# An antibody Fv on the helical face of a four-helix bundle

The surface covered by this antibody Fv was a helical face of a four-helix bundle protein from Flavobacteriaceae, with a hydrophobic centre and a rim of charged and polar side chains. Every structure and binding outcome here came from prediction, and none was measured.

Target sequence: MQFTFSEKYKDNVILKETFEFAVAIVLYAEKLEEKRKFVLANQILKSATSIGANAKEAQNAESSADFIHKMKIALKEADETEYWLFVCQQ

Starting Fv: VH: EVQLLESGGGLVQPGGSLRLSCAASGFTFSVYDMNWVRQAPGKGLEWVSSISSNGGSTYYADSLKGRFTISRDNSKNTLYLQMNSLRAEDTAVYYCARELFTLFDIWGQGTLVTVSS VL: QSVLTQPPSASGTPGQRVTISCTGTSSNMPDGAFVSWYQQLPGTAPKLLIYGNDTRPSGVPNRFSGSKSGTSASLAISGLRSEDFADYYCGTVQQSDTTAVFGGGTRLEIK

Predicted starting complex, target first:
Amino acid sequence: MQFTFSEKYKDNVILKETFEFAVAIVLYAEKLEEKRKFVLANQILKSATSIGANAKEAQNAESSADFIHKMKIALKEADETEYWLFVCQQ
Amino acid sequence: EVQLLESGGGLVQPGGSLRLSCAASGFTFSVYDMNWVRQAPGKGLEWVSSISSNGGSTYYADSLKGRFTISRDNSKNTLYLQMNSLRAEDTAVYYCARELFTLFDIWGQGTLVTVSS
Amino acid sequence: QSVLTQPPSASGTPGQRVTISCTGTSSNMPDGAFVSWYQQLPGTAPKLLIYGNDTRPSGVPNRFSGSKSGTSASLAISGLRSEDFADYYCGTVQQSDTTAVFGGGTRLEIK
Repeated sequence: MQFTFSEKYKDNVILKETFEFAVAIVLYAEKLEEKRKFVLANQILKSATSIGANAKEAQNAESSADFIHKMKIALKEADETEYWLFVCQQ
Repeated sequence: EVQLLESGGGLVQPGGSLRLSCAASGFTFSVYDMNWVRQAPGKGLEWVSSISSNGGSTYYADSLKGRFTISRDNSKNTLYLQMNSLRAEDTAVYYCARELFTLFDIWGQGTLVTVSS
Repeated sequence: QSVLTQPPSASGTPGQRVTISCTGTSSNMPDGAFVSWYQQLPGTAPKLLIYGNDTRPSGVPNRFSGSKSGTSASLAISGLRSEDFADYYCGTVQQSDTTAVFGGGTRLEIK
């Protein structure tokens, strides 16, 4: 299996962005808990930990296909998290 | 307030055993992987062990040679380290740390284990 | 156990900029690895300073910055202050089995 430099660099950037998004959302959920918004905080936390867990699995992927699969799961969870963040702003 | 508080350290003779505890509060303990990291006096940080959020996977530094067992009780928000067959080189402050995917964002204050005759 | 390589000490004067290096191998700091930095003030537990190679958590001043290139990472501290006297550690989670490795630590002295 051989990757071009741009493909390898792109995967690393996507992983970094995904982990940092998950970190930011976890920290935001903890601020919601400080404000006693526990139901919303719990929903956001579950989504963010799932994003991080799937990105971690993608980091250890054995093939390009396995990597893409794990990242698709993480990105789907990120889309759901954006919905919950929209709800939090109401 | 997010906090981790270690306990169970003390003076023990070589070959002895200790069980360390880490009490978590202020966050949903059950969703985080947890770790033990130790620091011998005047030395750097050394990773010891990790356990997955549900307790299903455990990992250990090779230097432990199967002498330590990490565990957790999510119903009590508590992380444990069972240390057996202790040696002088196990003398260290033991920290518990919350893993946030690729980093350790919350650390306890540590508990001192001294292994000495 | 593998260790990331850091200089054992560094020093500077107030207002100066210093850098602290962290060097690994292709096995413990591969191209896709993410480096974190921790500050340990005397007598205290480590505190997260930088993650994801170059990202500051909330509350960390922008005079702290990080970078990574290949198997090397660097922490830069500008505008040095006396309260920056601490030990600094780099760390990364190992790709192969989700274990962690730390650097040996750098003692920063402010003269």

HC and LC mark the binder's heavy and light chains, each numbered sequentially rather than by an antibody scheme. At the start, HC CDR3 lay across target F19, V23 and V26, while salt bridges reached target K16, E30 and K56. Each step was made on the baseline, the best design up to that point.

## The hydrophobic centre and its edge

In step 1, HC V31S + HC F101V was predicted to be detrimental to binding. HC V31 had rested on target L45 and T49, and HC F101 had spread over target F19, A22, V23, V26, T49 and G52. The variant could not be placed reliably. Both substitutions removed nonpolar surface, so either could have been responsible, and the starting design stayed.

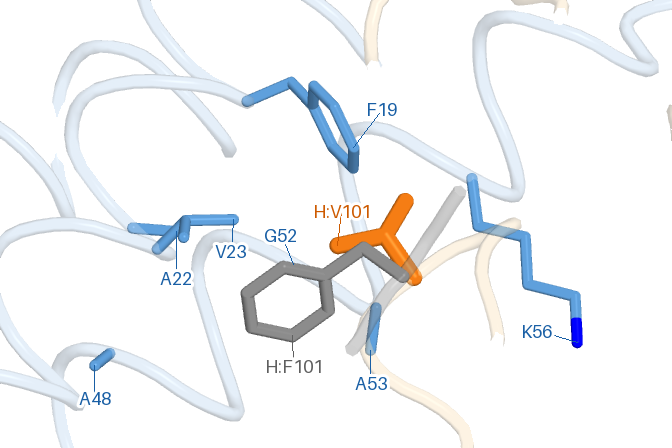
HC F101V near target F19, A22, V23 and G52, with the old side chain gray, the new one orange and target residues blue. Each close-up shows one of several predicted models, with close polar atoms joined by dashes; only those that persist from model to model count as bonds in the text.

With LC P57F in place in step 2, the binder was expected to bind better, and this became the baseline. The proline, in CDR2, had made no steady contact, whereas the phenylalanine reached target L27. The ring probably extended the covered hydrophobic patch, outweighing a lost backbone hydrogen bond between LC Q95 and target N60.

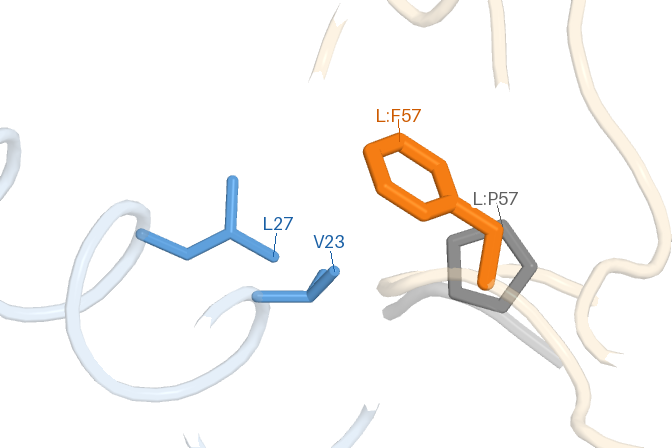
LC P57F beside target V23 and L27.

Step 3, HC Y32M + LC G52D + LC F57H, was computed as a large impairment and discarded. HC Y32 had lain against target V26, LC F57 against target L27, and LC G52 had grazed target K16 and E20. No dependable pose remained. Poorer hydrophobic cover and a new carboxylate near target E20 were both plausible causes.

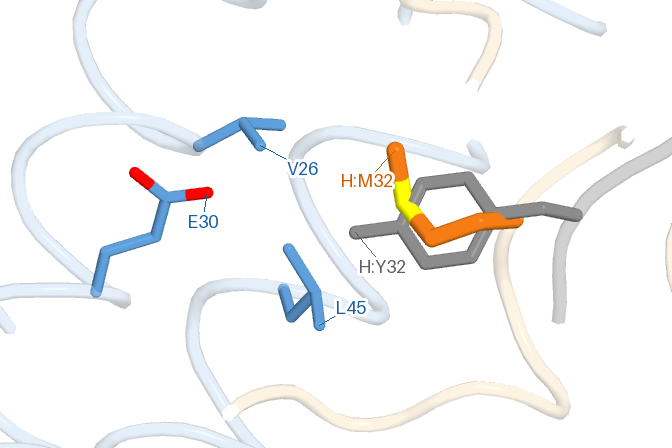
HC Y32M with target V26, E30 and L45.

## The flanking loops

Following HC V31A + LC F34G in step 4, predicted binding was greatly reduced, and the baseline stood. LC F34, in CDR1, had covered target L15, K16, F19 and Q59, while HC V31 met target L45 and T49 on the other flank. The variant's placement was uncertain. Glycine removes the whole ring and loosens the backbone, making it the likelier culprit, though it was not tested alone.

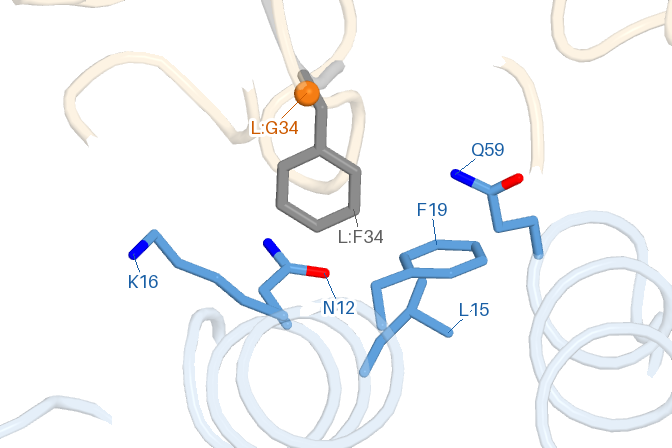
LC F34G among target N12, L15, K16, F19 and Q59.

Relative to the baseline, step 5's HC L100S + LC T55V was predicted to bind far worse and was dropped. HC L100 had sat on target V23 and V26, and LC T55 had hydrogen-bonded to target K16 and E20. There was no trustworthy model of the new contacts, but the chemistry looked mismatched at both sites: a hydroxyl arrived beside valines, and another vanished from beside charged residues.

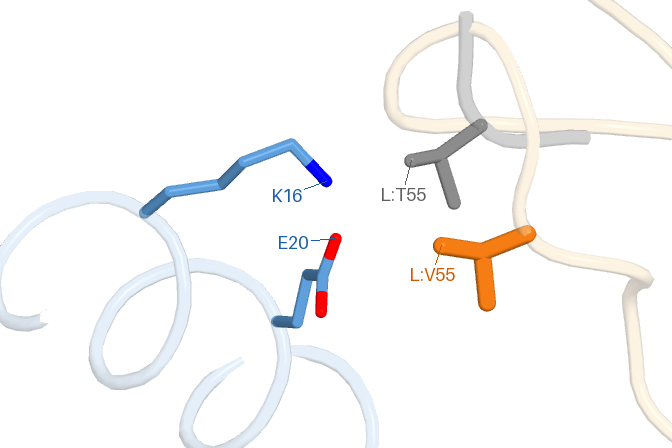
LC T55V next to target K16 and E20.

## The CDR3 loops and the polar rim

In step 6, HC E99Q was modelled as detrimental and was not kept. The glutamate had formed a salt bridge with target K56, and the glutamine variant found no convincing pose. Glutamine keeps the shape without the charge, so it may have left a polar group that was costly to desolvate and earned little in return.

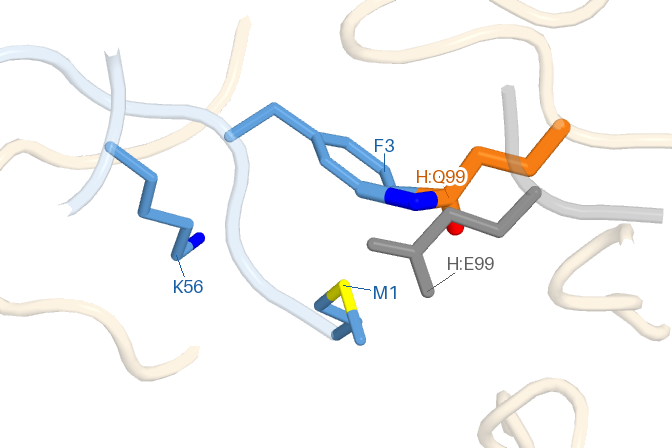
HC E99Q with target M1, F3 and K56.

With HC F101T in place in step 7, the binder was expected to bind far worse, so the phenylalanine stayed. Its ring had lain where the small target residues A22 and G52 leave room among larger neighbours such as target F19. The variant could not be positioned with confidence. A short, partly polar side chain presumably could not fill that space, and valine in step 1 would also have fallen short.

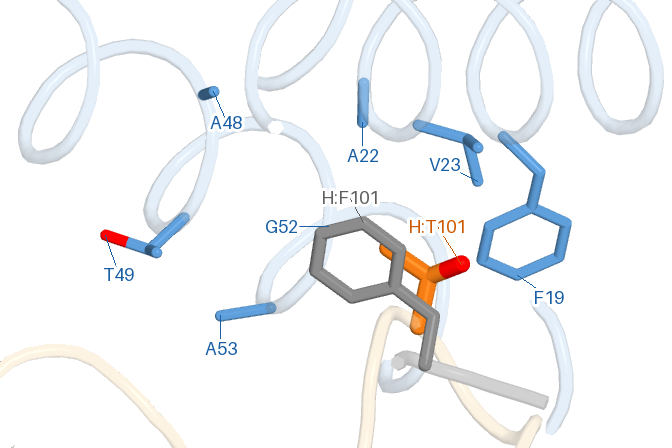
HC F101T among target F19, A22, V23, T49 and G52.

Step 8, LC D31E + LC Q95T, was a predicted improvement and became the baseline. LC 31 merely exchanged a glancing contact with target N12 for one with target K8. LC T95, in CDR3, kept the glutamine's packing against target Q59 and added backbone and side-chain hydrogen bonds with target N60. Those bonds offered the more obvious explanation, although the substitutions were not separated.

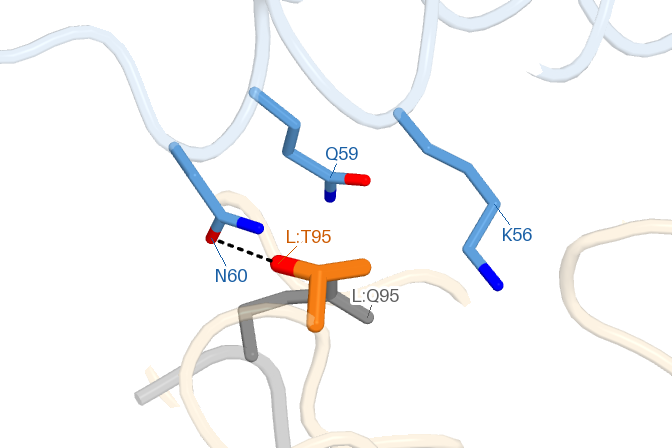
LC Q95T beside target K56, Q59 and N60.

Following HC L100T in step 9, computed binding fell sharply, and the leucine was retained. It had covered target V23 and V26, and no reliable complex emerged without it. Threonine, like serine in step 5, is shorter and more polar, suggesting that these valines needed a hydrophobic partner with enough reach.

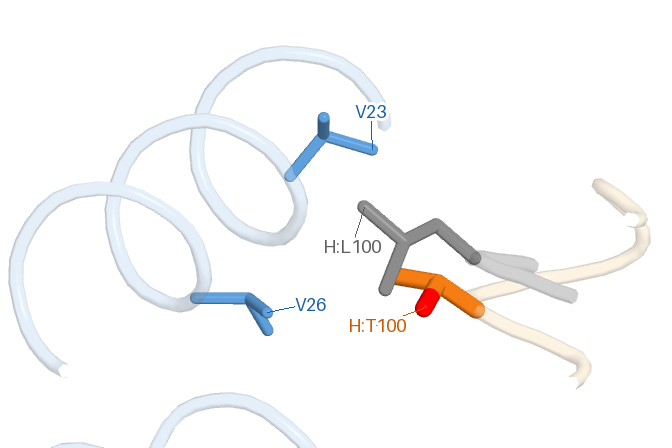
HC L100T with target V23 and V26.

## The aromatic rings around the centre

In step 10, LC Y51E + LC T95D was predicted to bind far worse than the baseline and was rejected. LC Y51, a framework residue, had leaned on target E20 and V23, and LC T95 had hydrogen-bonded to target N60. The new arrangement could not be resolved. Glutamate would probably repel target E20 and uncover target V23, though the aspartate may also have contributed.

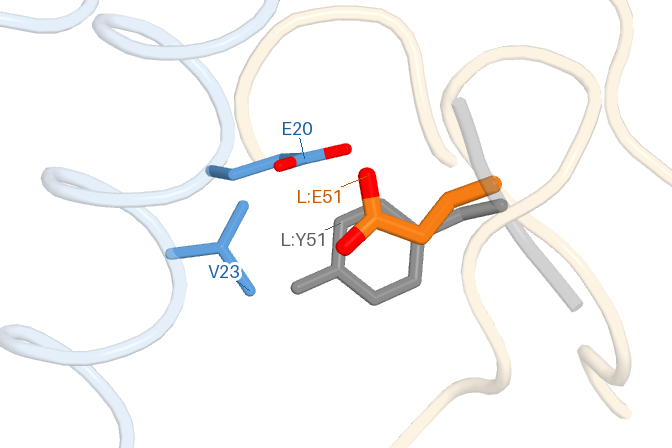
LC Y51E near target E20 and V23.

For binding to the target, step 11's HC Y32F was computed to be beneficial and was carried forward. This CDR1 ring stayed on target V26 but gave up a hydrogen bond to target E30, and LC T95 lost one to target N60. The contacts alone did not explain the gain; perhaps the hydroxyl had cost more to bury than its bond returned.

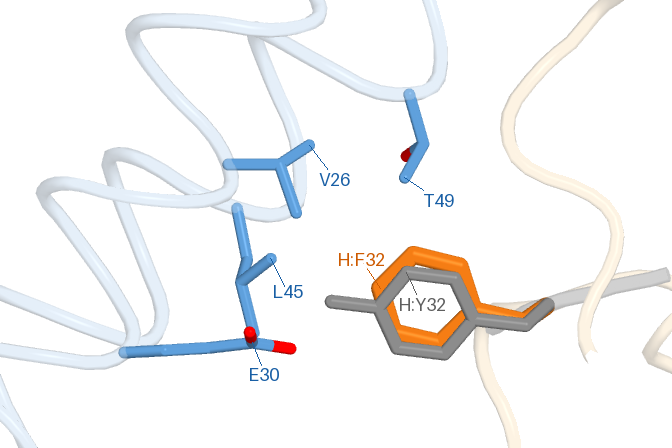
HC Y32F among target V26, E30, L45 and T49.

With HC L103A + LC F57P in place in step 12, the binder was expected to bind worse, and neither substitution was kept. HC 103 lost its faint contact with target V23, and LC 57 no longer reached target L27. LC Y51 also came off target E20, while LC T95 regained its bond to target N60. Uncovering target L27 seemed the likelier cause, mirroring step 2.

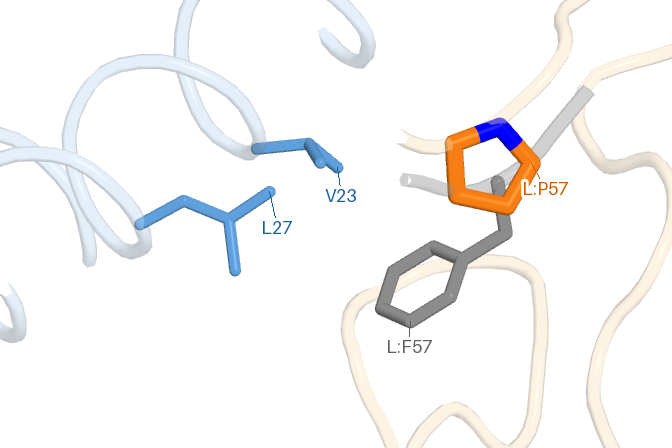
LC F57P with target V23 and L27.

## The periphery and the region around target K56

Step 13, HC V31A + LC T55S + LC S96K, was a predicted wash and left the baseline unchanged. HC A31 kept target L45 but lost target T49. LC S55 still hydrogen-bonded to target E20, without the threonine's packing or its bond to target K16. LC K96 settled against target N60, which serine had only brushed. Small gains and losses may have cancelled.

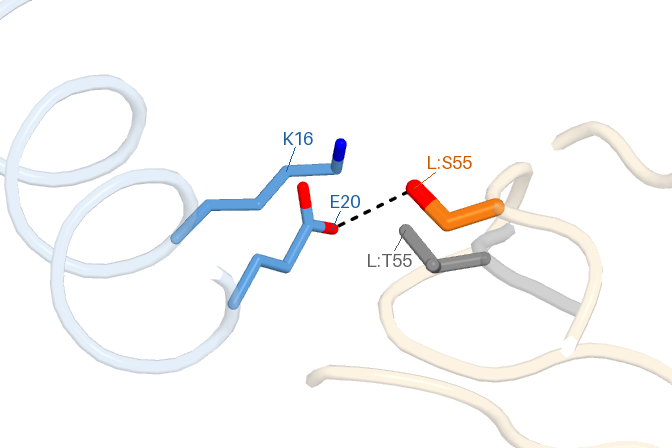
LC T55S beside target K16 and E20.

Following HC V31A + HC E99L + LC S96K in step 14, modelled binding was enhanced, and all three entered the baseline. HC A31 only skimmed target L45 and T49, and LC K96 again met target N60. LC T95 traded packing on target Q59 for a hydrogen bond to target N60. HC L99 lost the salt bridge to target K56 and made no steady contact.

Compared with step 13, this variant differed in having HC L99 and keeping LC T55, so either could have mattered. The salt bridge was evidently dispensable here, perhaps because leucine, unlike glutamine, left no polar group to satisfy.

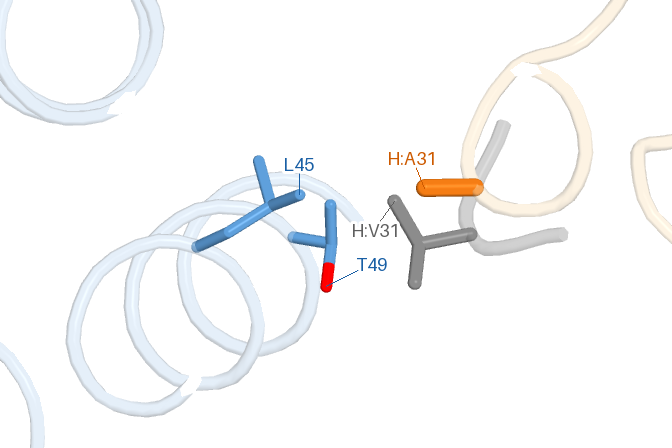
HC V31A near target L45 and T49.

Relative to the baseline, step 15's LC K96S + LC T98N was predicted to bind about the same and was not adopted. Serine largely withdrew from target N60, while LC N98 hydrogen-bonded to target K56 from a position that had made no steady contact. LC T95 also regained packing on target Q59. It looked like an even trade along the rim.

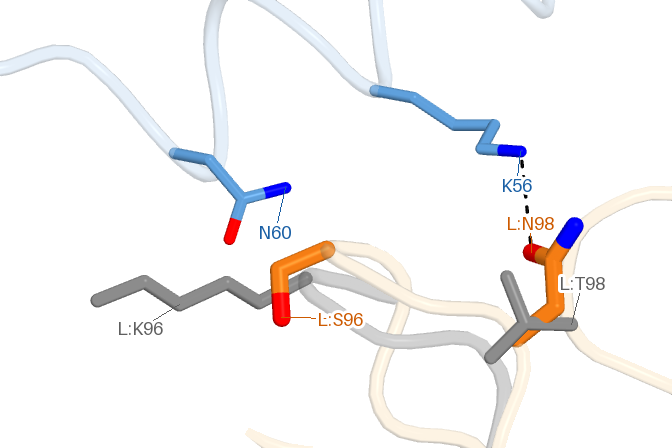
LC K96S + LC T98N with target K56 and N60.

In step 16, LC E31D + LC T95Q was computed to be neutral, so the baseline held. LC D31 grazed target N12, whereas the glutamate had lacked a steady partner. LC T95 had lain against target K56 and hydrogen-bonded to target Q59 and N60; glutamine instead rested on target Q59 with a backbone bond to target N60. Elsewhere, HC D33 lost its salt bridge to target K56, LC F34 left target N12, and LC K96 left target N60. The contacts did not explain why reversing step 8 now cost so little.

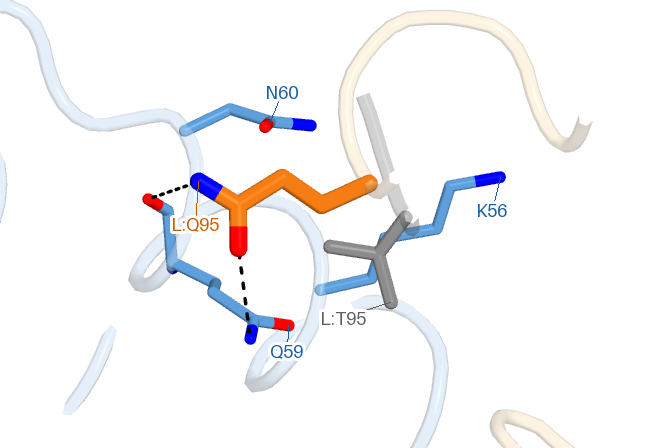
LC T95Q beside target K56, Q59 and N60.

## The whole interface

The best design was that of step 14, predicted to bind far better than the start and modelled with a confident interface. It carried HC V31A + HC Y32F + HC E99L + LC D31E + LC P57F + LC Q95T + LC S96K.

Final Fv: VH: EVQLLESGGGLVQPGGSLRLSCAASGFTFSAFDMNWVRQAPGKGLEWVSSISSNGGSTYYADSLKGRFTISRDNSKNTLYLQMNSLRAEDTAVYYCARLLFTLFDIWGQGTLVTVSS VL: QSVLTQPPSASGTPGQRVTISCTGTSSNMPEGAFVSWYQQLPGTAPKLLIYGNDTRFSGVPNRFSGSKSGTSASLAISGLRSEDFADYYCGTVQTKDTTAVFGGGTRLEIK

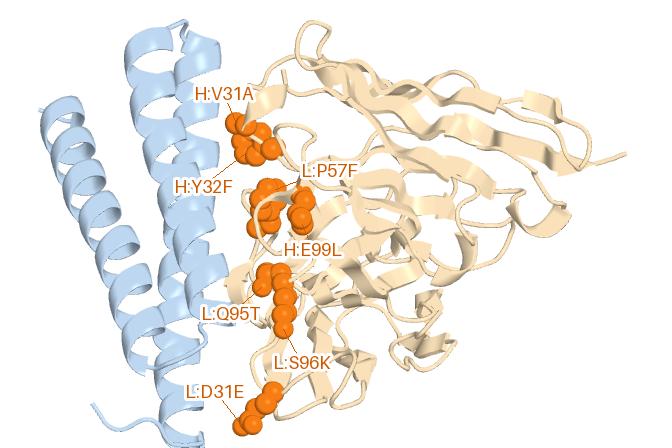
The final complex, with the target pale blue, the binder pale orange and side chains that differ from the start as orange spheres.

The predictions favored large nonpolar side chains over the centre, most clearly HC F101 by target F19, A22 and G52, and HC L100 on target V23 and V26. Around them, they preferred phenylalanine at HC 32 against target V26 and at LC 57 against target L27. The rings of LC F34 and LC Y51 also appeared to matter, though they were only changed in combination.

At the rim, the favored design kept a hydroxyl at LC 55 for target K16 and E20, and salt bridges from LC D54, HC R98 and HC D33 to target K16, E30 and K56, respectively, though those three binder residues were never varied. LC CDR3 accepted several polar side chains near target N60, and HC 99 tolerated glutamate or leucine better than glutamine. The predictions argued against small or polar residues over the hydrophobic centre and, less certainly, against new carboxylates near target E20.